Q: The target is a putative LytTR family DNA-binding protein from Flavihumibacter petaseus, and the binder is a nanobody.

Target sequence: MTVNRLIYFWVDRELIGVDPAHIIVLQADKAYTIVHLISNTSFQANGTLNTVLNKLPPDVFIRVHRSFAVALPYILKVNKKFVTMGKTDIAVGAQYYPDLVSKLAIIV

Starting design: QVQLQESGGGLVQPGGSLRLSCAASGSISDYLAMGWYRQPPGKQREWVATIFATGRIFYADSVKGRFAISRDNAKNTVYLQMNDLKPEDTAVYYCNANDLFPSSWGQGTQVTVSS

Folding the sequences together gives this model.
């Protein structure tokens, strides 16, 4: 059973603690990553999307596009072109689709 | 683009209860999340509760155990049951429909908790 530990992002000159269950989407922004939260807020963290993902639980967060990673518990639908998380679809890059599907709990 | 209308606010004594409703002009079942926020007098708006399309529910620490968010997709309505109300819960309460980047907000309903 995983203990709920905060993870810490550098934001400017501070460390900001975040429960990983509160993260919905990670969005690449040049040398930074925008962290989108369940509270309908976001912050810009130091570190590229790859650097940030290396520090996150790999079975919870999955890169789906050169610019986006998503938290698996918030996915509604998946196909080769899109991840659906609401009315807005996030594009799936072709190179990311196989790994995304491998992480899903598919019945039959 | 969905239009949201909150109702159910009012004046209540400490320890009392209120049930807020948020009626949507269209289907809410496809939104990533529906949420409640509040703006206390003289303060910035703060997050209260979120219910996701997946069924996951989260609360701000200040309301855990006292508030319950729910929804009825057939009625396109989101609810906030508020129990054991305290003076610090006094605020304008807003409903939000979150589709990741764009959001839709209601006009707000006043909740006042005073003896």
């Amino acid at each position: 059973m995983t203990v709920n530990r905060l993870i810490y992002f550098w934001v400017d000159r501070e460390l900001i603690g975040v429960d990983p269950a509160h993260i919905i989407v990670l969005q690449a922004d040049k040398a930074y990553t925008i962290v989108h939260l369940i509270s309908n807020t976001s912050f810009q963290a130091n570190g590229t999307l790859n650097t940030v993902l290396n520090k996150l639980p790999p079975d919870v967060f999955i890169r789906v596009h050169r610019s986006f990673a998503v938290a698996l518990p918030y996915i509604l639908k998946v196909n080769k072109k899109f991840v659906t998380m609401g009315k807005t679809d996030i594009a799936v890059g072709a190179q990311y689709y196989p790994d995304l599907v491998s992480k899903l709990a598919i019945i039959v | 683009q969905v239009q949201l209308q909150e109702s159910g606010g009012g004046l209540v004594q400490p320890g009392g209860s209120l049930r807020l409703s948020c009626a949507a002009s269209g289907s809410i079942s496809d939104y990533l999340a529906m949420g409640w926020y509040r703006q206390p007098p003289g303060k910035q708006r703060e997050w209260v509760a979120t219910i996701f399309a997946t069924g996951r529910i989260f609360y701000a620490d200040s309301v855990k155990g006292r508030f319950a968010i729910s929804r009825d997709n057939a009625k396109n309505t989101v609810y906030l049951q508020m129990n054991d109300l305290k003076p610090e819960d006094t605020a304008v309460y807003y409903c939000n429909a979150n589709d990741l980047f764009p959001s839709s907000w209601g006009q707000g309903t006043q909740v006042t908790v005073s003896s």

With residues numbered sequentially along each chain, how does the binder sit?

A: Every structure and binding effect here is computed; none of these binders has been made or tested. The binder's CDR1 lies against target Ile24, Met85 and Lys87. CDR2 covers a largely hydrophobic patch that includes target Ile38, Tyr74 and Leu76, with framework Tyr37 and Trp47 beside target Ser39. CDR3 hydrogen-bonds to target Asn40, Lys87 and Thr88, while its Leu100 and Phe101 rest on target Val25, His36, Phe68 and Ile90.

Q: How is predicted binding affected by Y31Q?

A: Negatively. Binder Tyr31, in CDR1, lies against target Lys87, and with glutamine there is no reliable model of the complex. An aromatic ring offers a broad face to a lysine's hydrocarbon stem, which glutamine probably cannot match. The starting design stays.

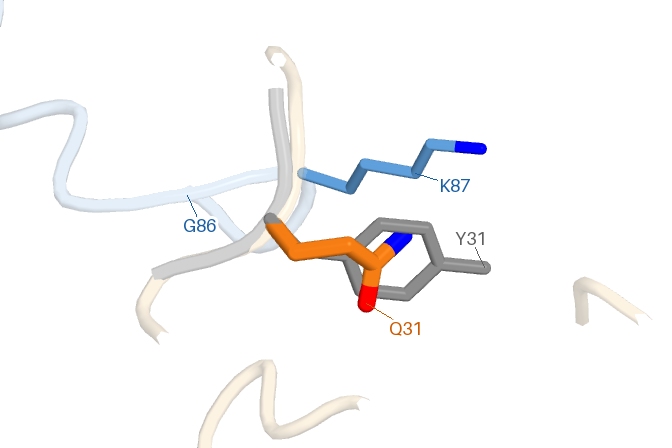
Y31Q overlaid on the earlier pose near target Gly86 and Lys87, with the old side chain gray, the new one orange and target residues blue. Here and below, any dashes link polar atoms that lie close in one sampled model; the discussion ignores those that don't recur across predictions.

Q: Does N98Q strengthen predicted binding to the target?

A: Yes, it does. In CDR3, binder Asn98 hydrogen-bonds to target Asn40, whereas Gln98 rests against that residue. The extra methylene may let the amide fit more snugly, though the contacts alone do not establish why. This mutant becomes the best design so far.

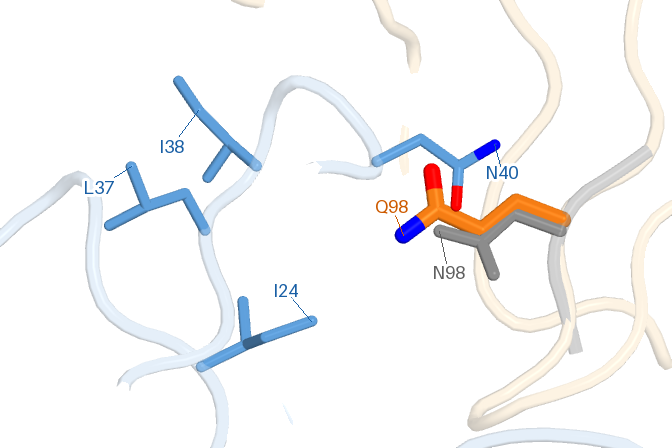
N98Q with target Ile24, Leu37, Ile38 and Asn40.

Q: Is F58H predicted to be beneficial, detrimental or neutral?

A: Detrimental. Binder Phe58, in CDR2, touches target His22, Ile38 and Tyr74. Histidine keeps Ile38 and makes a hydrogen bond to Tyr74, but loses His22. The new bond apparently does not repay the loss of a larger, more hydrophobic ring, so Phe58 stays.

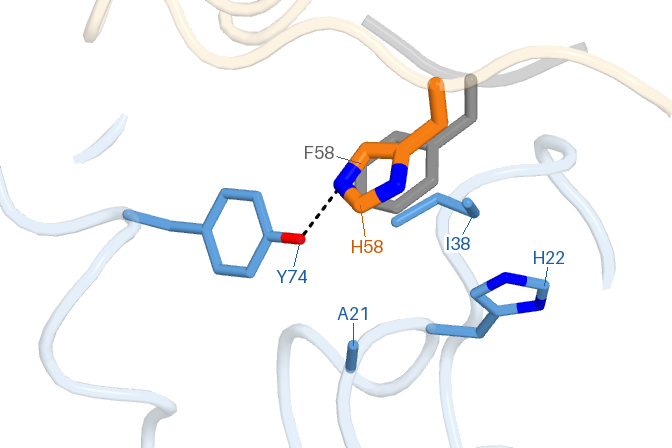
F58H with target Ala21, His22, Ile38 and Tyr74.

Q: What do Y31R, L32G and D99L together do to predicted binding?

A: They weaken it greatly, and the binder's placement becomes uncertain. In the best design so far, binder Tyr31 meets target Lys87, Leu32 meets Met85, and Asp99 hydrogen-bonds to the backbone of Lys87 and Thr88 and to the Thr88 side chain. Glycine removes a hydrophobic side chain, and leucine cannot accept those bonds. The blame cannot be divided, and none is kept.

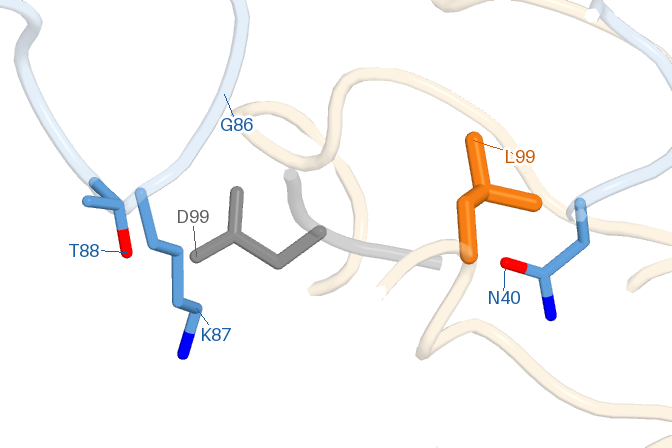
D99L overlaid on the earlier pose, with target Gly86, Lys87 and Thr88.

Q: Is A53F expected to strengthen binding?

A: No, predicted binding gets much weaker. Binder Ala53, in CDR2, sets its methyl group against target Leu76, while the phenylalanine mutant has no dependable pose. The likely problem is too little room for a ring, so alanine stays.

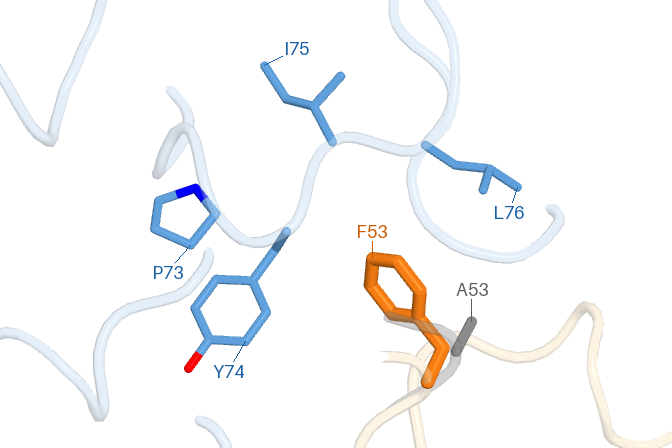
A53F with target Pro73, Tyr74, Ile75 and Leu76.

Q: Which label fits the prediction for Y31F, F58N and Q98N together: beneficial, detrimental or neutral?

A: Strongly detrimental, with no trustworthy pose. The binder loses the Tyr31 hydroxyl near target Lys87, the Phe58 ring over His22, Ile38 and Tyr74, and the longer amide beside Asn40. Asn98 has already fared worse than glutamine, and the polar Asn58 plausibly adds to the damage. Phe31 cannot be judged separately, and the set is dropped.

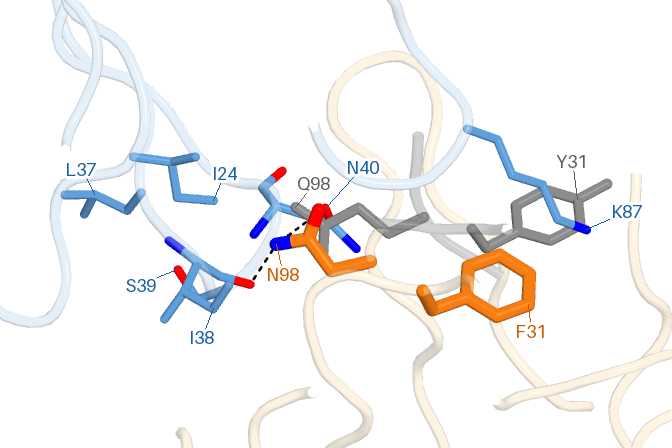
Q98N and Y31F with target Leu37, Ile38, Asn40 and Lys87.

Q: How is binding affected in the predictions by D30Y, T54V and D99S?

A: Negatively, and the new contacts are uncertain. Beforehand, binder Asp30 makes a backbone-to-backbone hydrogen bond with target Lys87, Thr54 touches Tyr74, and Asp99 holds Lys87 and Thr88. Serine is shorter than aspartate and uncharged, so it may hold that loop poorly, but the mutations are not separated. The best design so far is unchanged.

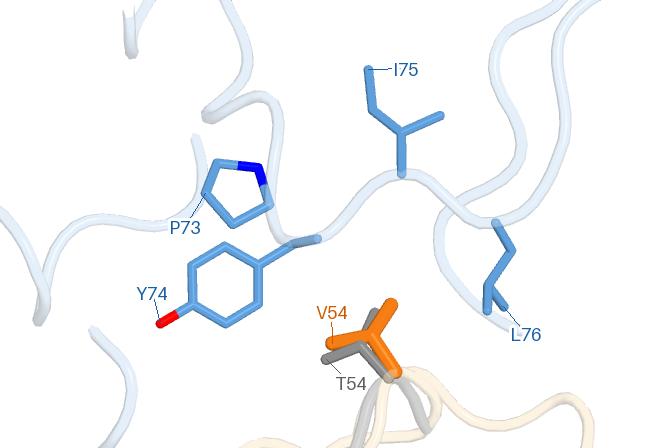
T54V with target Pro73, Tyr74, Ile75 and Leu76.

Q: Does P102D strengthen the modelled binding?

A: Yes, it strengthens it. Neither proline nor aspartate at this binder CDR3 position touches the target consistently, so contacts do not explain the gain. Removing proline's backbone constraint might help the loop settle. P102D joins N98Q in the best design so far.

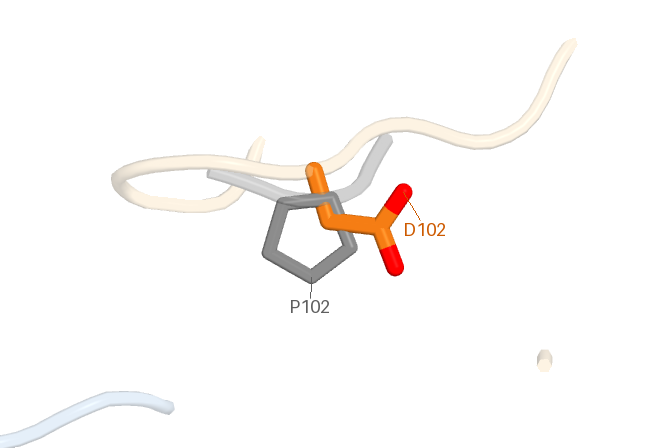
P102D, with no target residue close enough to be drawn.

Q: Are T50I, F58L and D99G together predicted to be beneficial, detrimental or neutral?

A: Highly detrimental, leaving no clear binding arrangement. Binder Thr50, in CDR2, hydrogen-bonds to the backbone of target Ile38, and isoleucine has no hydroxyl to offer. Leu58 gives up the ring against target His22, Ile38 and Tyr74, and Gly99 removes the carboxylate at Lys87 and Thr88. Any of these could matter, and none is carried forward.

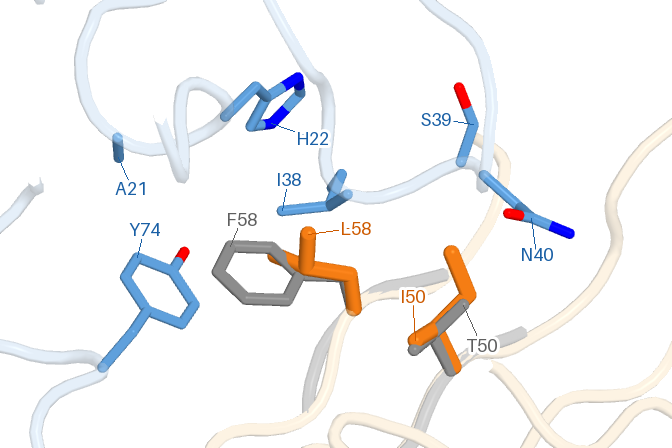
F58L and T50I overlaid on the earlier pose, with target His22, Ile38, Ser39 and Tyr74.

Q: How does predicted binding respond to L32M, F52M and T54V?

A: Very positively, although each position keeps its partners. Binder Met32 touches target Ile24 and Met85, Met52 touches Ile24, Ile38 and Tyr74, and Val54 touches Tyr74 and Leu76. Flexible methionines may mould better to this hydrophobic surface, and valine swaps threonine's hydroxyl for a methyl.

Elsewhere, binder Tyr37 gains contact with target Asn40, including a hydrogen bond to its backbone, and Trp47 reaches His22. Binder Arg56 loses target Pro73, Leu100 loses Thr88, and Phe101 loses His36. The credit belongs to the set, which enters the best design so far.

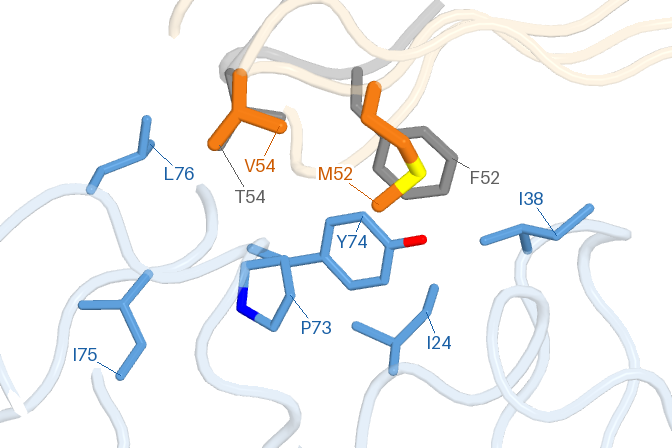
F52M and T54V with target Ile24, Ile38, Tyr74 and Leu76.

Q: Do Y31K, F58I and D99W strengthen predicted binding?

A: No, it gets much weaker, and the binder has no convincing placement. In the best design so far, binder Tyr31 both touches and hydrogen-bonds to target Lys87, and Phe58 spans Ala21, His22, Ile38 and Tyr74. The mutant loses both rings and puts bulky tryptophan where Asp99 bonds to target Lys87 and Thr88. Each change is a plausible cause, and all are discarded.

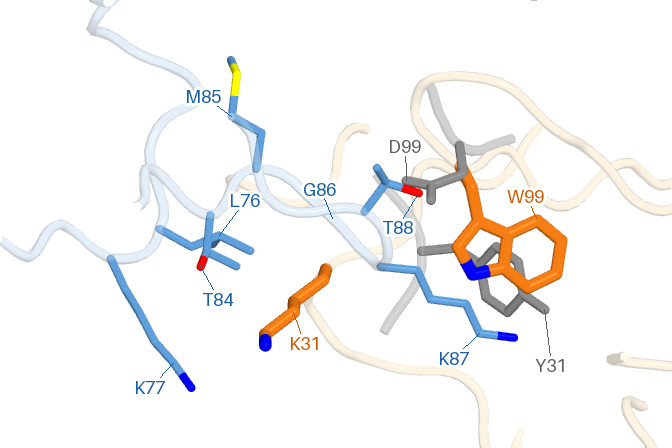
Y31K and D99W overlaid on the earlier pose, with target Met85, Gly86, Lys87 and Thr88.

Q: What is the predicted label for Y31R alone: beneficial, detrimental or neutral?

A: Strongly detrimental. Binder Tyr31's packing and hydrogen bond with target Lys87 give way to an unresolved pose. As with glutamine, losing the tyrosine's fit is the likely cost, and arginine's positive charge beside a lysine may add to it. Tyr31 stays.

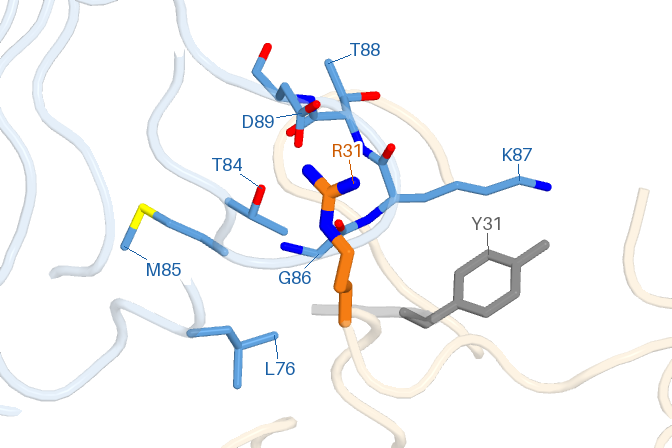
Y31R overlaid on the earlier pose, with target Gly86, Lys87 and Thr88.

Q: How is computed binding affected by A53L, V54I and F58T?

A: Very negatively, with no reliable complex to inspect. Binder Ala53 and Val54 both sit against target Leu76, with Val54 also on Tyr74, and both grow here. Meanwhile Thr58 removes the ring covering target Ala21, His22, Ile38 and Tyr74. Crowding at position 53 would agree with A53F, but this mutant does not isolate it. None is kept.

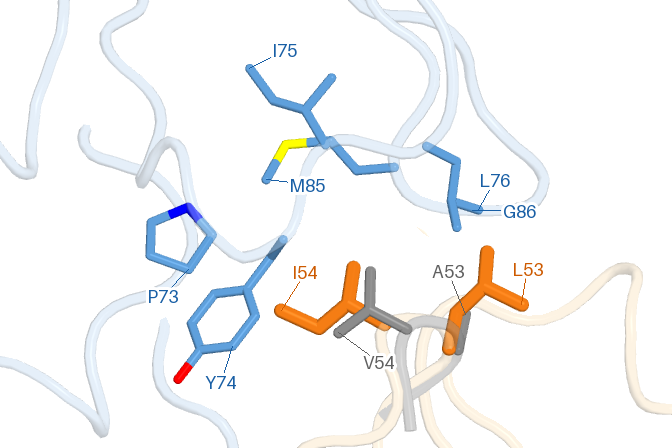
V54I and A53L overlaid on the earlier pose, with target Tyr74, Ile75 and Leu76.

Q: Is S103D predicted to strengthen binding?

A: No, it stays about the same. Serine and aspartate at this binder CDR3 position both hydrogen-bond to target Asn40, which suggests that either small polar group serves. Binder Asp99 loses its packing against target Thr88, at no clear net cost. Ser103 is retained.

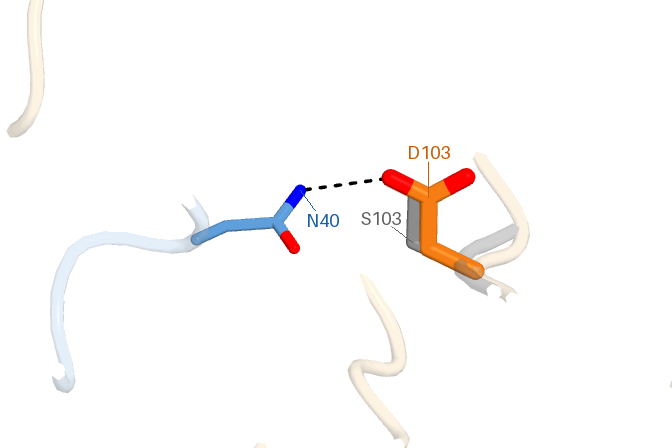
S103D with target Asn40.

Q: Do the predictions make Y31M, V54M and Q98V beneficial, detrimental or neutral?

A: Severely detrimental, and the mutant's contacts cannot be trusted. In the best design so far, binder Gln98 rests on target Asn40 and hydrogen-bonds to the backbone of Leu37 and Asn40, which valine's side chain cannot do. Met31 gives up the tyrosine at target Lys87, and Met54 puts a longer chain by Tyr74 and Leu76. Their separate effects are unknown, and all are dropped.

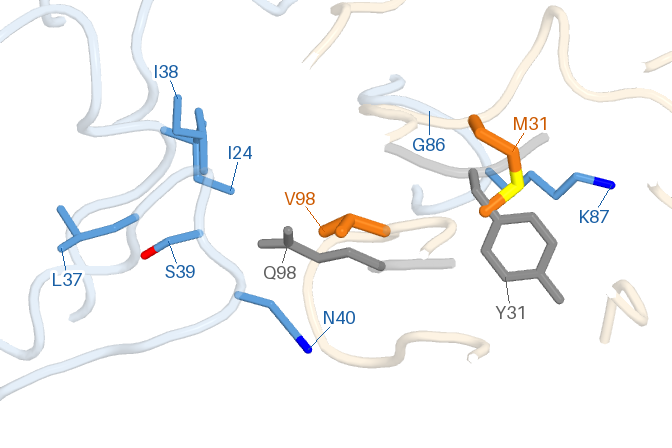
Q98V and Y31M with target Leu37, Ile38, Asn40 and Lys87.

Q: What happens to predicted binding with D30Y, V54L and R56L?

A: It falls sharply. Binder Tyr30 keeps the backbone bond to target Lys87 and adds packing there, and Leu56 touches Tyr74 as arginine does. Leu54, however, keeps target Leu76 but loses Tyr74. Binder Tyr37 also loses its bond to the target Asn40 backbone, and Asp99 its packing on Thr88. These losses suggest a poorer overall fit without identifying the mutation responsible. The set is not adopted.

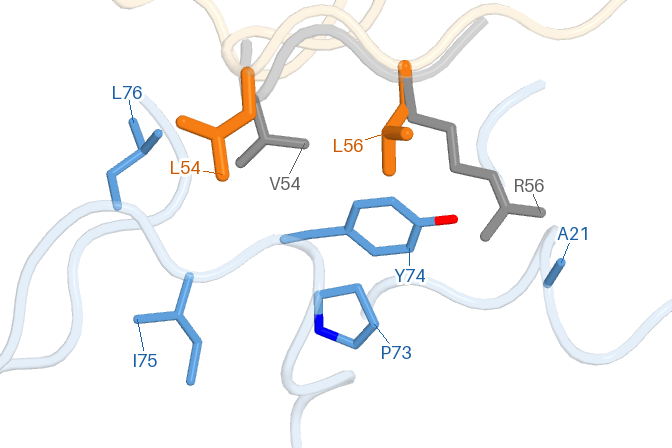
V54L and R56L with target Pro73, Tyr74 and Leu76.

Q: Does D30S strengthen binding in the predictions?

A: No, it is essentially unchanged. Binder Asp30 and Ser30 make the same backbone-to-backbone hydrogen bond with target Lys87, which probably explains why the carboxylate is dispensable. Asp30 stays.

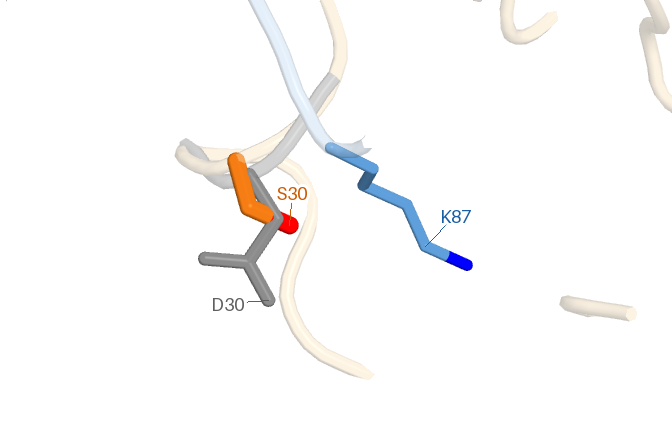
D30S with target Lys87.

Q: Which design is best overall?

A: The one carrying L32M, F52M, T54V, N98Q and P102D. It is predicted to bind far better than the starting design, with a confidently modelled interface.

Its sequence: QVQLQESGGGLVQPGGSLRLSCAASGSISDYMAMGWYRQPPGKQREWVATIMAVGRIFYADSVKGRFAISRDNAKNTVYLQMNDLKPEDTAVYYCNAQDLFDSSWGQGTQVTVSS

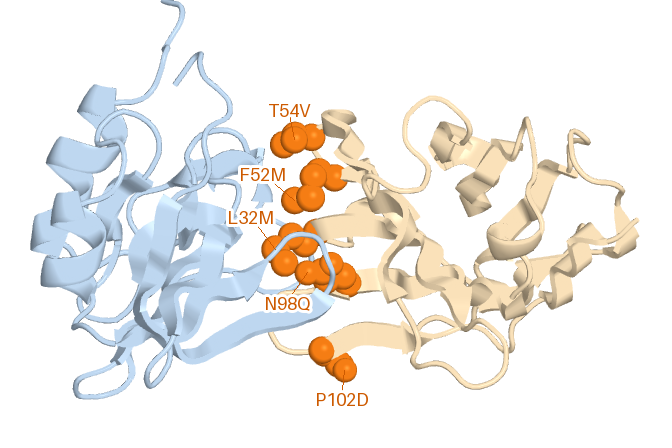
The whole final complex, with the target pale blue, the binder pale orange and the side chains that differ from the start as orange spheres.

Q: What does this target want from a binder?

A: The predictions favor closely fitted hydrophobic side chains over target Ile24, Ile38, Tyr74, Leu76 and Met85. That means binder Met32, Met52 and Val54, supported as a set, with a small Ala53 and an aromatic Phe58. Binder Trp47, Leu100 and Phe101 extend the packing, though they are never varied.

Around target Ile38 to Asn40, the favored design supplies hydrogen bonds from binder Tyr37, Thr50, Gln98 and Ser103. At target Lys87 and Thr88 it uses binder Tyr31 and Asp99. Every mutant lacking Asp99 fares worse, although each also carries other mutations. Binder position 30 tolerates serine, position 103 tolerates aspartate, and position 102 prefers aspartate to proline without steady target contact.

The predictions argue against glutamine or arginine at binder position 31, a bulky ring at 53, histidine at 58 and the shorter amide at 98. More tentatively, they also disfavor enlarging Val54 or replacing Asp99.